Client: The target is an excisionase from Azospirillum: MHSQSHPICVTIKDAVKMIGVGNTKFHELLNSGEIEAVKSGRQTLVLTSSLHKYVENLPRRPIKG
The starting nanobody, numbered sequentially along its chain, is: QVQLQESGGGLVQPGGSLRLSCAASGSISSDGFRGWYRQAPGKQRELVAAIFSNGSTLYADSVKGRFTISRDNAKNTVYLQMNSLKPEDTAVYYCTAPDKDDGALYWGQGTQVTVSS

The two are predicted to dock like this:
Amino acid sequence: MHSQSHPICVTIKDAVKMIGVGNTKFHELLNSGEIEAVKSGRQTLVLTSSLHKYVENLPRRPIKG
Amino acid sequence: QVQLQESGGGLVQPGGSLRLSCAASGSISSDGFRGWYRQAPGKQRELVAAIFSNGSTLYADSVKGRFTISRDNAKNTVYLQMNSLKPEDTAVYYCTAPDKDDGALYWGQGTQVTVSS
């Protein structure tokens, strides 16, 4: 049984699902550089380490509700 | 309206254990990541642990080996098992999760953990 759960790169679709911030917000994060991706031909792959950094650096301020 | 509800905090002696829970409801994504953060008085907020929808986890170095994050997707609940607690773990612990529709982050109101003799 393969036990690897931390690929170095994931597709945008998988990254959006992993962090759950929605497609529009995710692309904003890509455009700002908060989430990093690389191109492989036509394919855009998201660096898993940048998803980790995003979560690590989240603002502390509670959102009401 | 509460979207995230932390529980399980309390006063415990050094070396003790606590299990924090964070139940999500309403607009919270059932898939998105779950995170536990903490803030001690006079200190910056820090990540404690996170779990992603693919099962991968992330821990702060200071808690690695002592704390375990887990989730029960059927209950839309994330847990933080805290073992071998130290006075430096004293903080308010917050959970966070994204909105299911627009991904805006919700934060709980926090639960106090105090580790003292």

Consultant: All the structures and outcomes here are computer predictions rather than measurements.

Client: What happens with F33P and S53R in the binder?

Consultant: The pair is predicted to weaken binding, and the mutant has no reliable pose. F33 in CDR1 makes a backbone hydrogen bond with target M18 and rests against target I19, V55 and L58, while S53 in CDR2 hydrogen-bonds to the backbone of target K17 and M18. Proline lacks a backbone NH and arginine is bulky, so either could disrupt this arrangement.

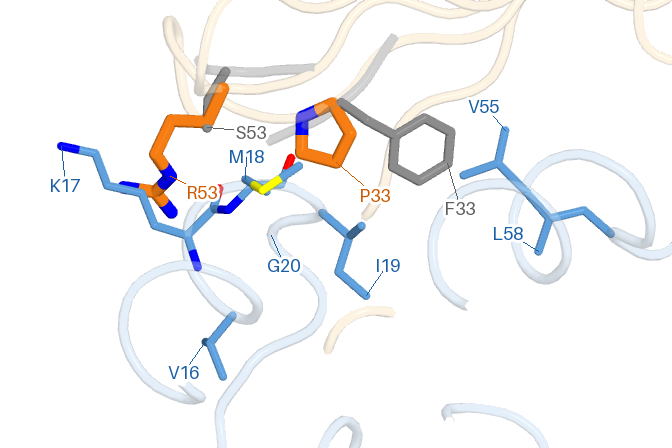
F33P and S53R overlaid on the earlier pose near target K17, M18 and I19, with old side chains gray, new ones orange and target residues blue. Only one of the repeated predictions is pictured each time, with dashes for its possible hydrogen bonds; the text goes by what most predictions agree on, which may be fewer bonds.

Client: And F33L with G103Y?

Consultant: These edits are predicted to be harmful, with no dependable placement. Leucine may cover the target's hydrophobic patch less well than phenylalanine, or tyrosine may crowd CDR3, where G103 only grazes target G20, V21 and G22.

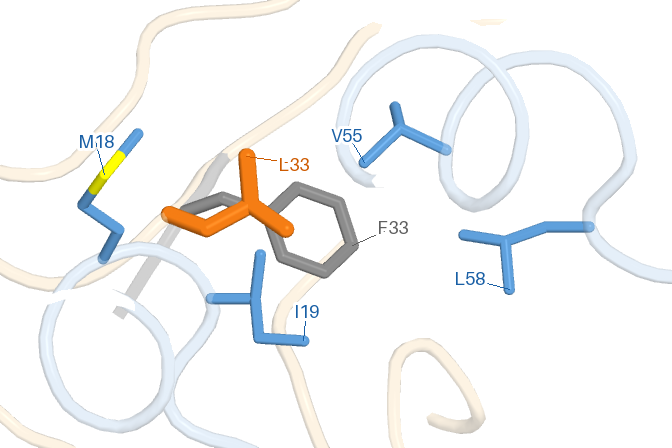
F33L overlaid on the earlier pose beside target M18, I19, V55 and L58.

Client: How about D99Y and D102W in CDR3?

Consultant: They are predicted to weaken binding. D99 only brushes target G20, and D102 target V21 and K25. Large rings might seem a way to add contact, but the mutant's pose is too uncertain to show any.

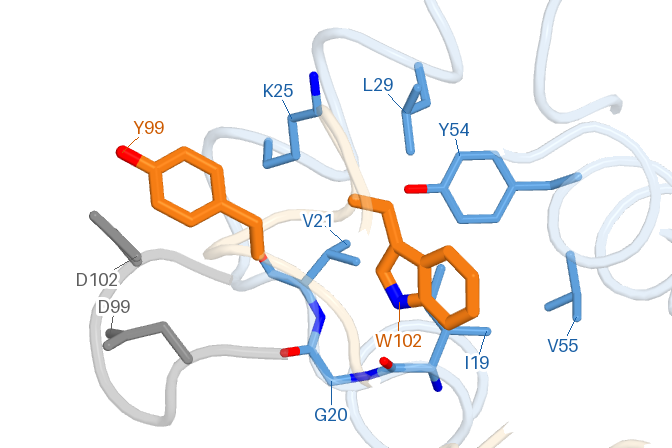
D99Y and D102W overlaid on the earlier pose near target G20, V21 and K25.

Client: What do G32Y and L105F do?

Consultant: Together they are predicted to strengthen binding greatly, making this the working design. In CDR1, Y32 lies against target G20, which glycine hardly reached. In CDR3, F105 keeps leucine's contact with target L58 and adds V21 and Y54, plausibly filling that hydrophobic surface better. The binder also gains contacts at the target's N-terminus, while its D31 leaves target K17. Neither edit can be credited alone.

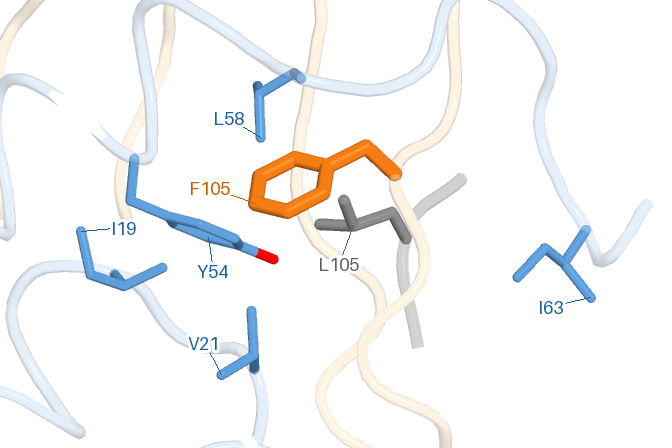
L105F among target V21, Y54 and L58.

Client: What about Y59F with Y106N?

Consultant: This mutant is predicted to be very harmful and has no trustworthy pose. Y59 in CDR2 bonds to target H2 through its backbone, which phenylalanine could also do. Y106 in CDR3 leans on target K64, and asparagine offers less surface, though the two effects cannot be separated.

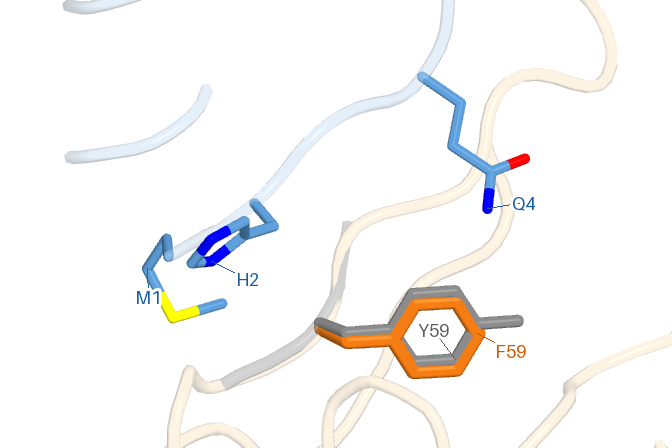
Y59F overlaid on the earlier pose by target M1, H2 and Q4.

Client: And D99T alone?

Consultant: It is predicted to weaken binding sharply. In the working design, D99 forms a salt bridge with target K64. Neutral threonine cannot, which may explain why the pose becomes uncertain.

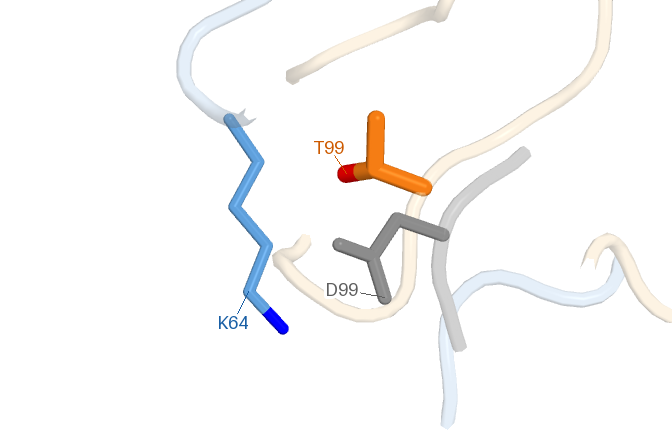
D99T overlaid on the earlier pose next to target K64.

Client: How do D99E and Y106L fare?

Consultant: They are predicted to be very harmful, again without a settled pose. Both original residues contact target K64. Glutamate keeps the charge but is longer, and leucine removes the ring, so either change might spoil the fit.

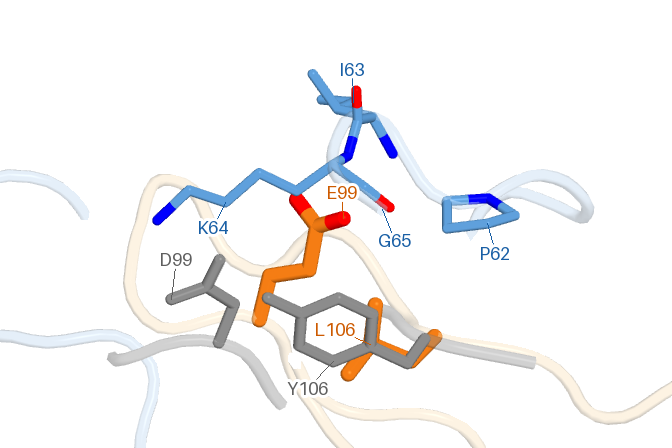
D99E and Y106L overlaid on the earlier pose near target I63 and K64.

Client: What about Y32S and S56E?

Consultant: Binding is predicted to weaken severely, and no clear pose emerges. Serine removes the ring lying on target G20, while glutamate brings length and charge where CDR2's S56 meets target H6. Either could be responsible.

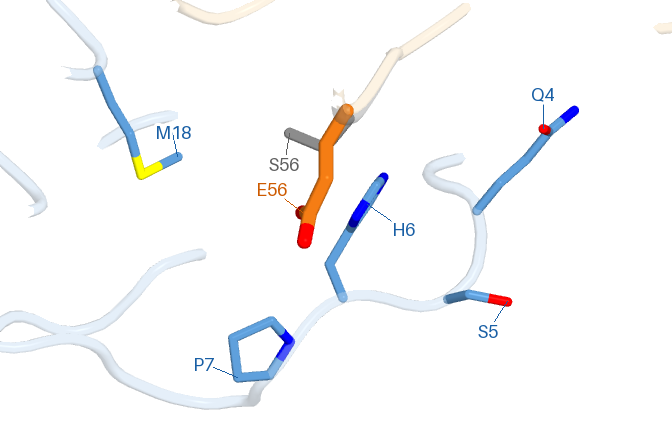
S56E overlaid on the earlier pose near target S5, H6 and P7.

Client: And Y32G with K100E?

Consultant: That combination is predicted to be harmful. Position 32 loses target G20, and position 100 in CDR3, previously just skimming target G20 to G22, makes no stable contact. Framework Q39 and W107 also let go of target R60 and P59, respectively. The missing ring is a plausible cause, though it is not isolated.

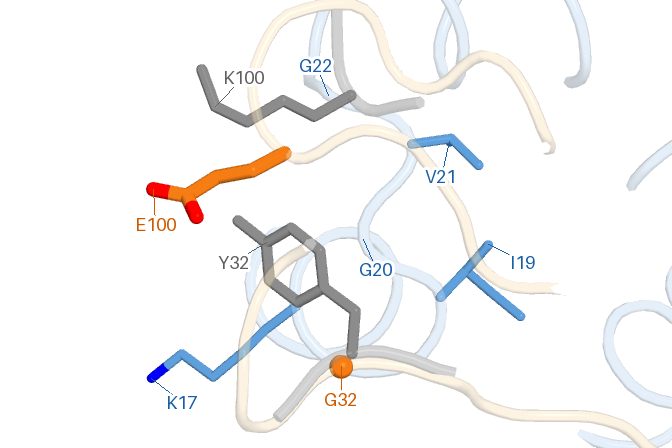
Y32G and K100E near target G20, V21 and G22.

Client: What does A104Y do?

Consultant: It is predicted to be helpful, and the mutant becomes the working design. Alanine in CDR3 scarcely reaches target I63, whereas tyrosine lies along the target loop of P59, R60, R61 and P62. Prolines and arginine side chains make good surfaces for an aromatic ring. Binder D99 and D102 now form salt bridges with target R61, and the F105 backbone hydrogen-bonds to it. These gains apparently outweigh the contacts that framework R45 and W107 lose around target P59 and R60.

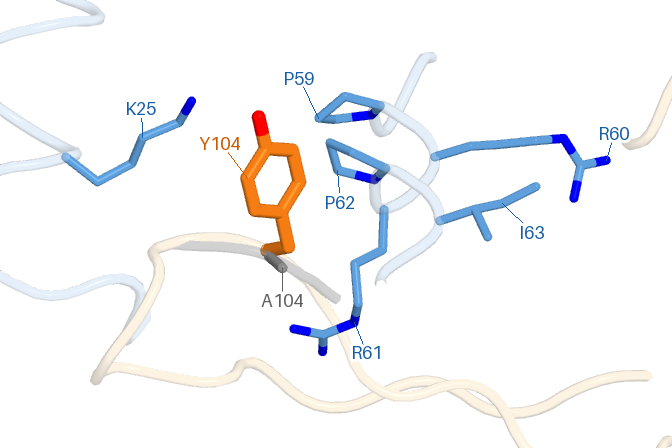
A104Y alongside target P59, R60, R61 and P62.

Client: How about S53G with K100E?

Consultant: The pair is predicted to strengthen binding and is carried into the working design. S53 touches target K17 and bonds to the M18 backbone; G53 bonds to M18 backbone to backbone, perhaps helped by its flexibility. E100, like the lysine, only skirts target G20 to G22. Binder S56 and P98 lose target H6 and V21, respectively, so the contacts do not clearly explain the gain or assign it to either edit.

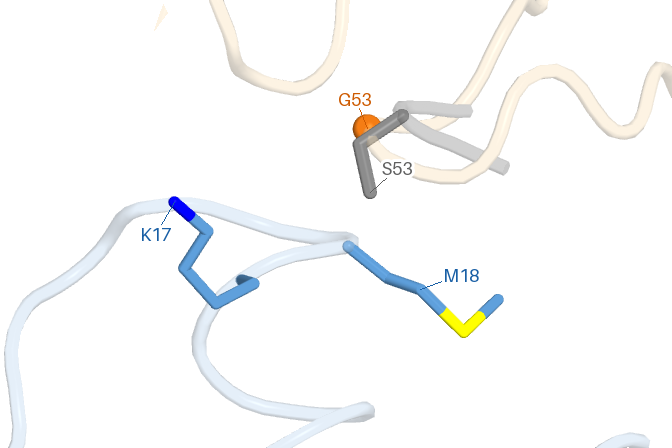
S53G beside target K17 and M18.

Client: And D99S with D102W?

Consultant: They are predicted to weaken binding drastically. Both salt bridges to target R61 vanish, and the binder adopts a different pose. S99 has no lasting contact, while W102 meets target L30, A37 and T44 and hydrogen-bonds to N31. Those new contacts seem a poor exchange for the charge pairing.

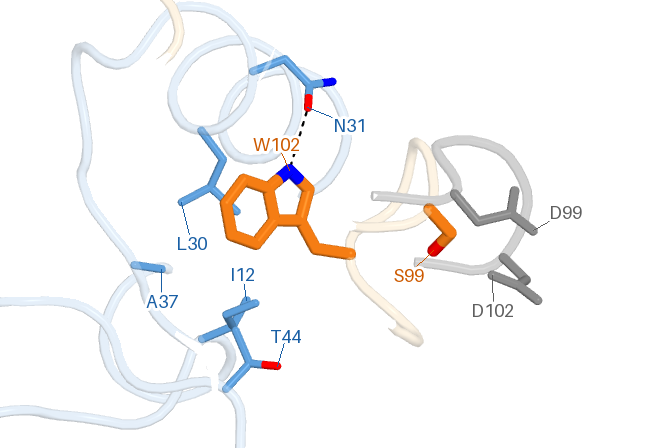
D99S and D102W, with the old binder overlaid on the new pose, near target L30, N31, A37 and T44.

Client: What about Y32L and Y106S?

Consultant: This mutant is predicted to be harmful. Tyrosine 32 now covers target K17 and G20, but leucine keeps only G20, and neighboring F33 loses its backbone bond to target M18. S106 gains a hydrogen bond to target R61, which tyrosine hardly touched, apparently without making up the difference.

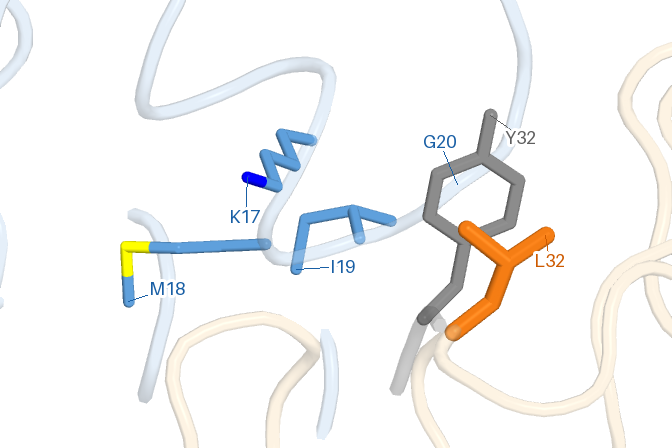
Y32L near target K17, M18 and G20.

Client: What happens with P98E?

Consultant: The edit is predicted to be very harmful, leaving the pose unresolved. P98 in CDR3 sits on target G20. Glutamate puts a charge near hydrophobic target I19 and V21 and removes proline's rigidity, and either may matter.

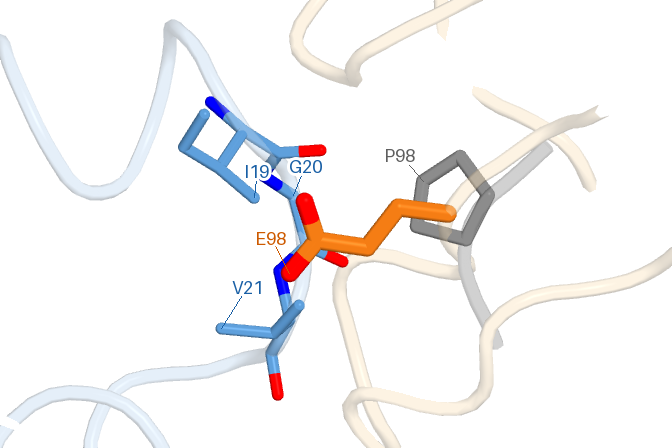
P98E overlaid on the earlier pose by target I19, G20 and V21.

Client: And N54I with G103I?

Consultant: Binding is predicted to weaken greatly. In CDR2, I54 touches target M18 just as asparagine does, and I103 presses on target K25, which glycine only grazed. The contacts do not explain the drop, though CDR3 may need glycine's flexibility.

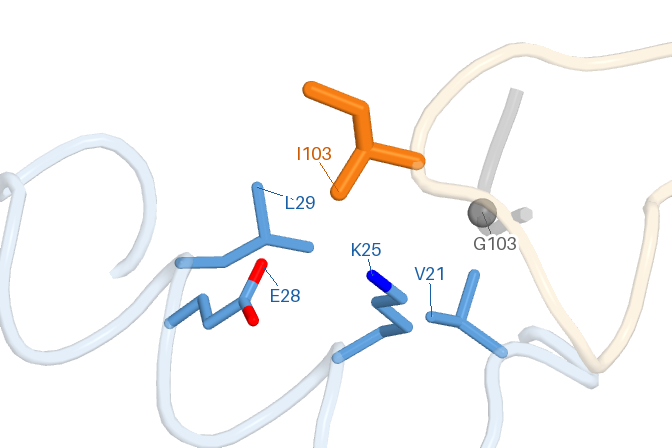
G103I near target V21 and K25.

Client: How do Y32D and G103Y fare?

Consultant: They are predicted to be very harmful, with no credible pose. Aspartate cannot cover target K17 and G20 as the ring does, even if it might attract the lysine. Tyrosine also adds bulk near target V21 and K25, so the cause remains open.

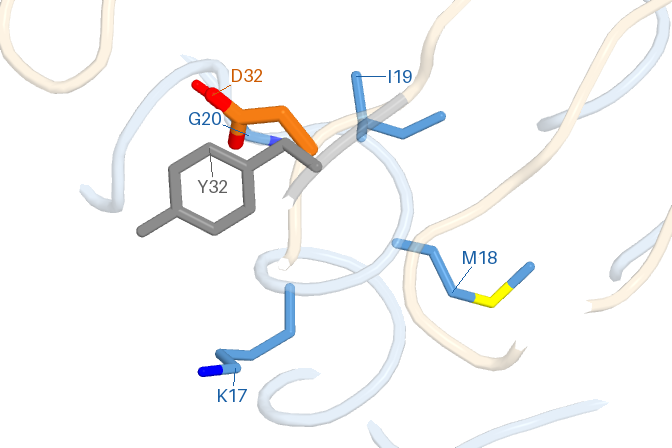
Y32D overlaid on the earlier pose near target K17 and G20.

Client: What about N54M?

Consultant: It is predicted to be harmless but no improvement, so the working design keeps N54. Methionine trades contact with target M18 for D14 and K17, apparently an even exchange.

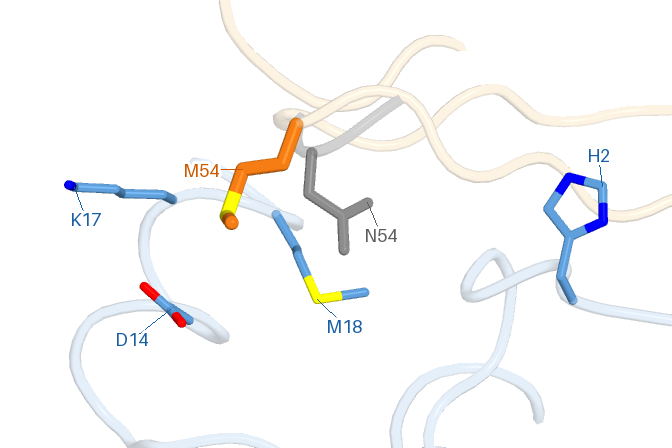
N54M near target D14, K17 and M18.

Client: Which design comes out best overall?

Consultant: The one carrying G32Y, S53G, K100E, A104Y and L105F, which has a confidently modelled interface and is predicted to bind far better than the start: QVQLQESGGGLVQPGGSLRLSCAASGSISSDYFRGWYRQAPGKQRELVAAIFGNGSTLYADSVKGRFTISRDNAKNTVYLQMNSLKPEDTAVYYCTAPDEDDGYFYWGQGTQVTVSS

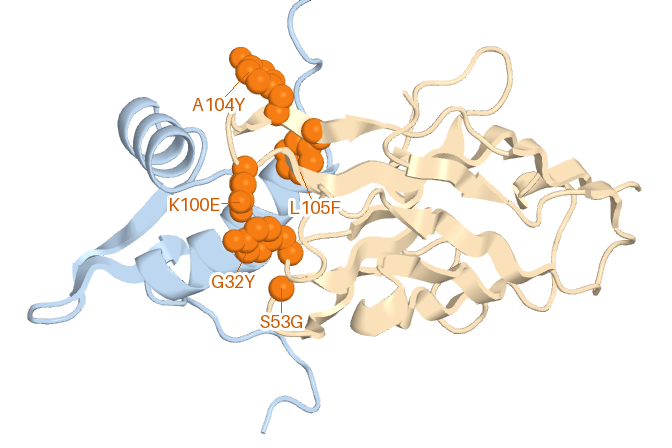
The whole final complex, with the target pale blue, the binder pale orange and side chains that differ from the start as orange spheres.

Client: What does this target want from a binder?

Consultant: The predictions favor aromatic cover of its hydrophobic helical surface. Binder F33 and F52 cover target I19 and V55, while F105, Y37 and W107 gather around target L58. At target K17 to G20, they favor tyrosine at binder position 32, proline at 98, and backbone bonds to target M18 from F33 and a small residue at 53. The target's P59 to P62 loop suits tyrosine at binder position 104, with aspartates at 99 and 102 pairing with target R61.

They disfavor removing the charge at 99 or putting glutamate at 98. Replacing the rings at 32 or 33, putting tryptophan at 102 and enlarging G103 also look worth avoiding, although that evidence comes only from paired edits.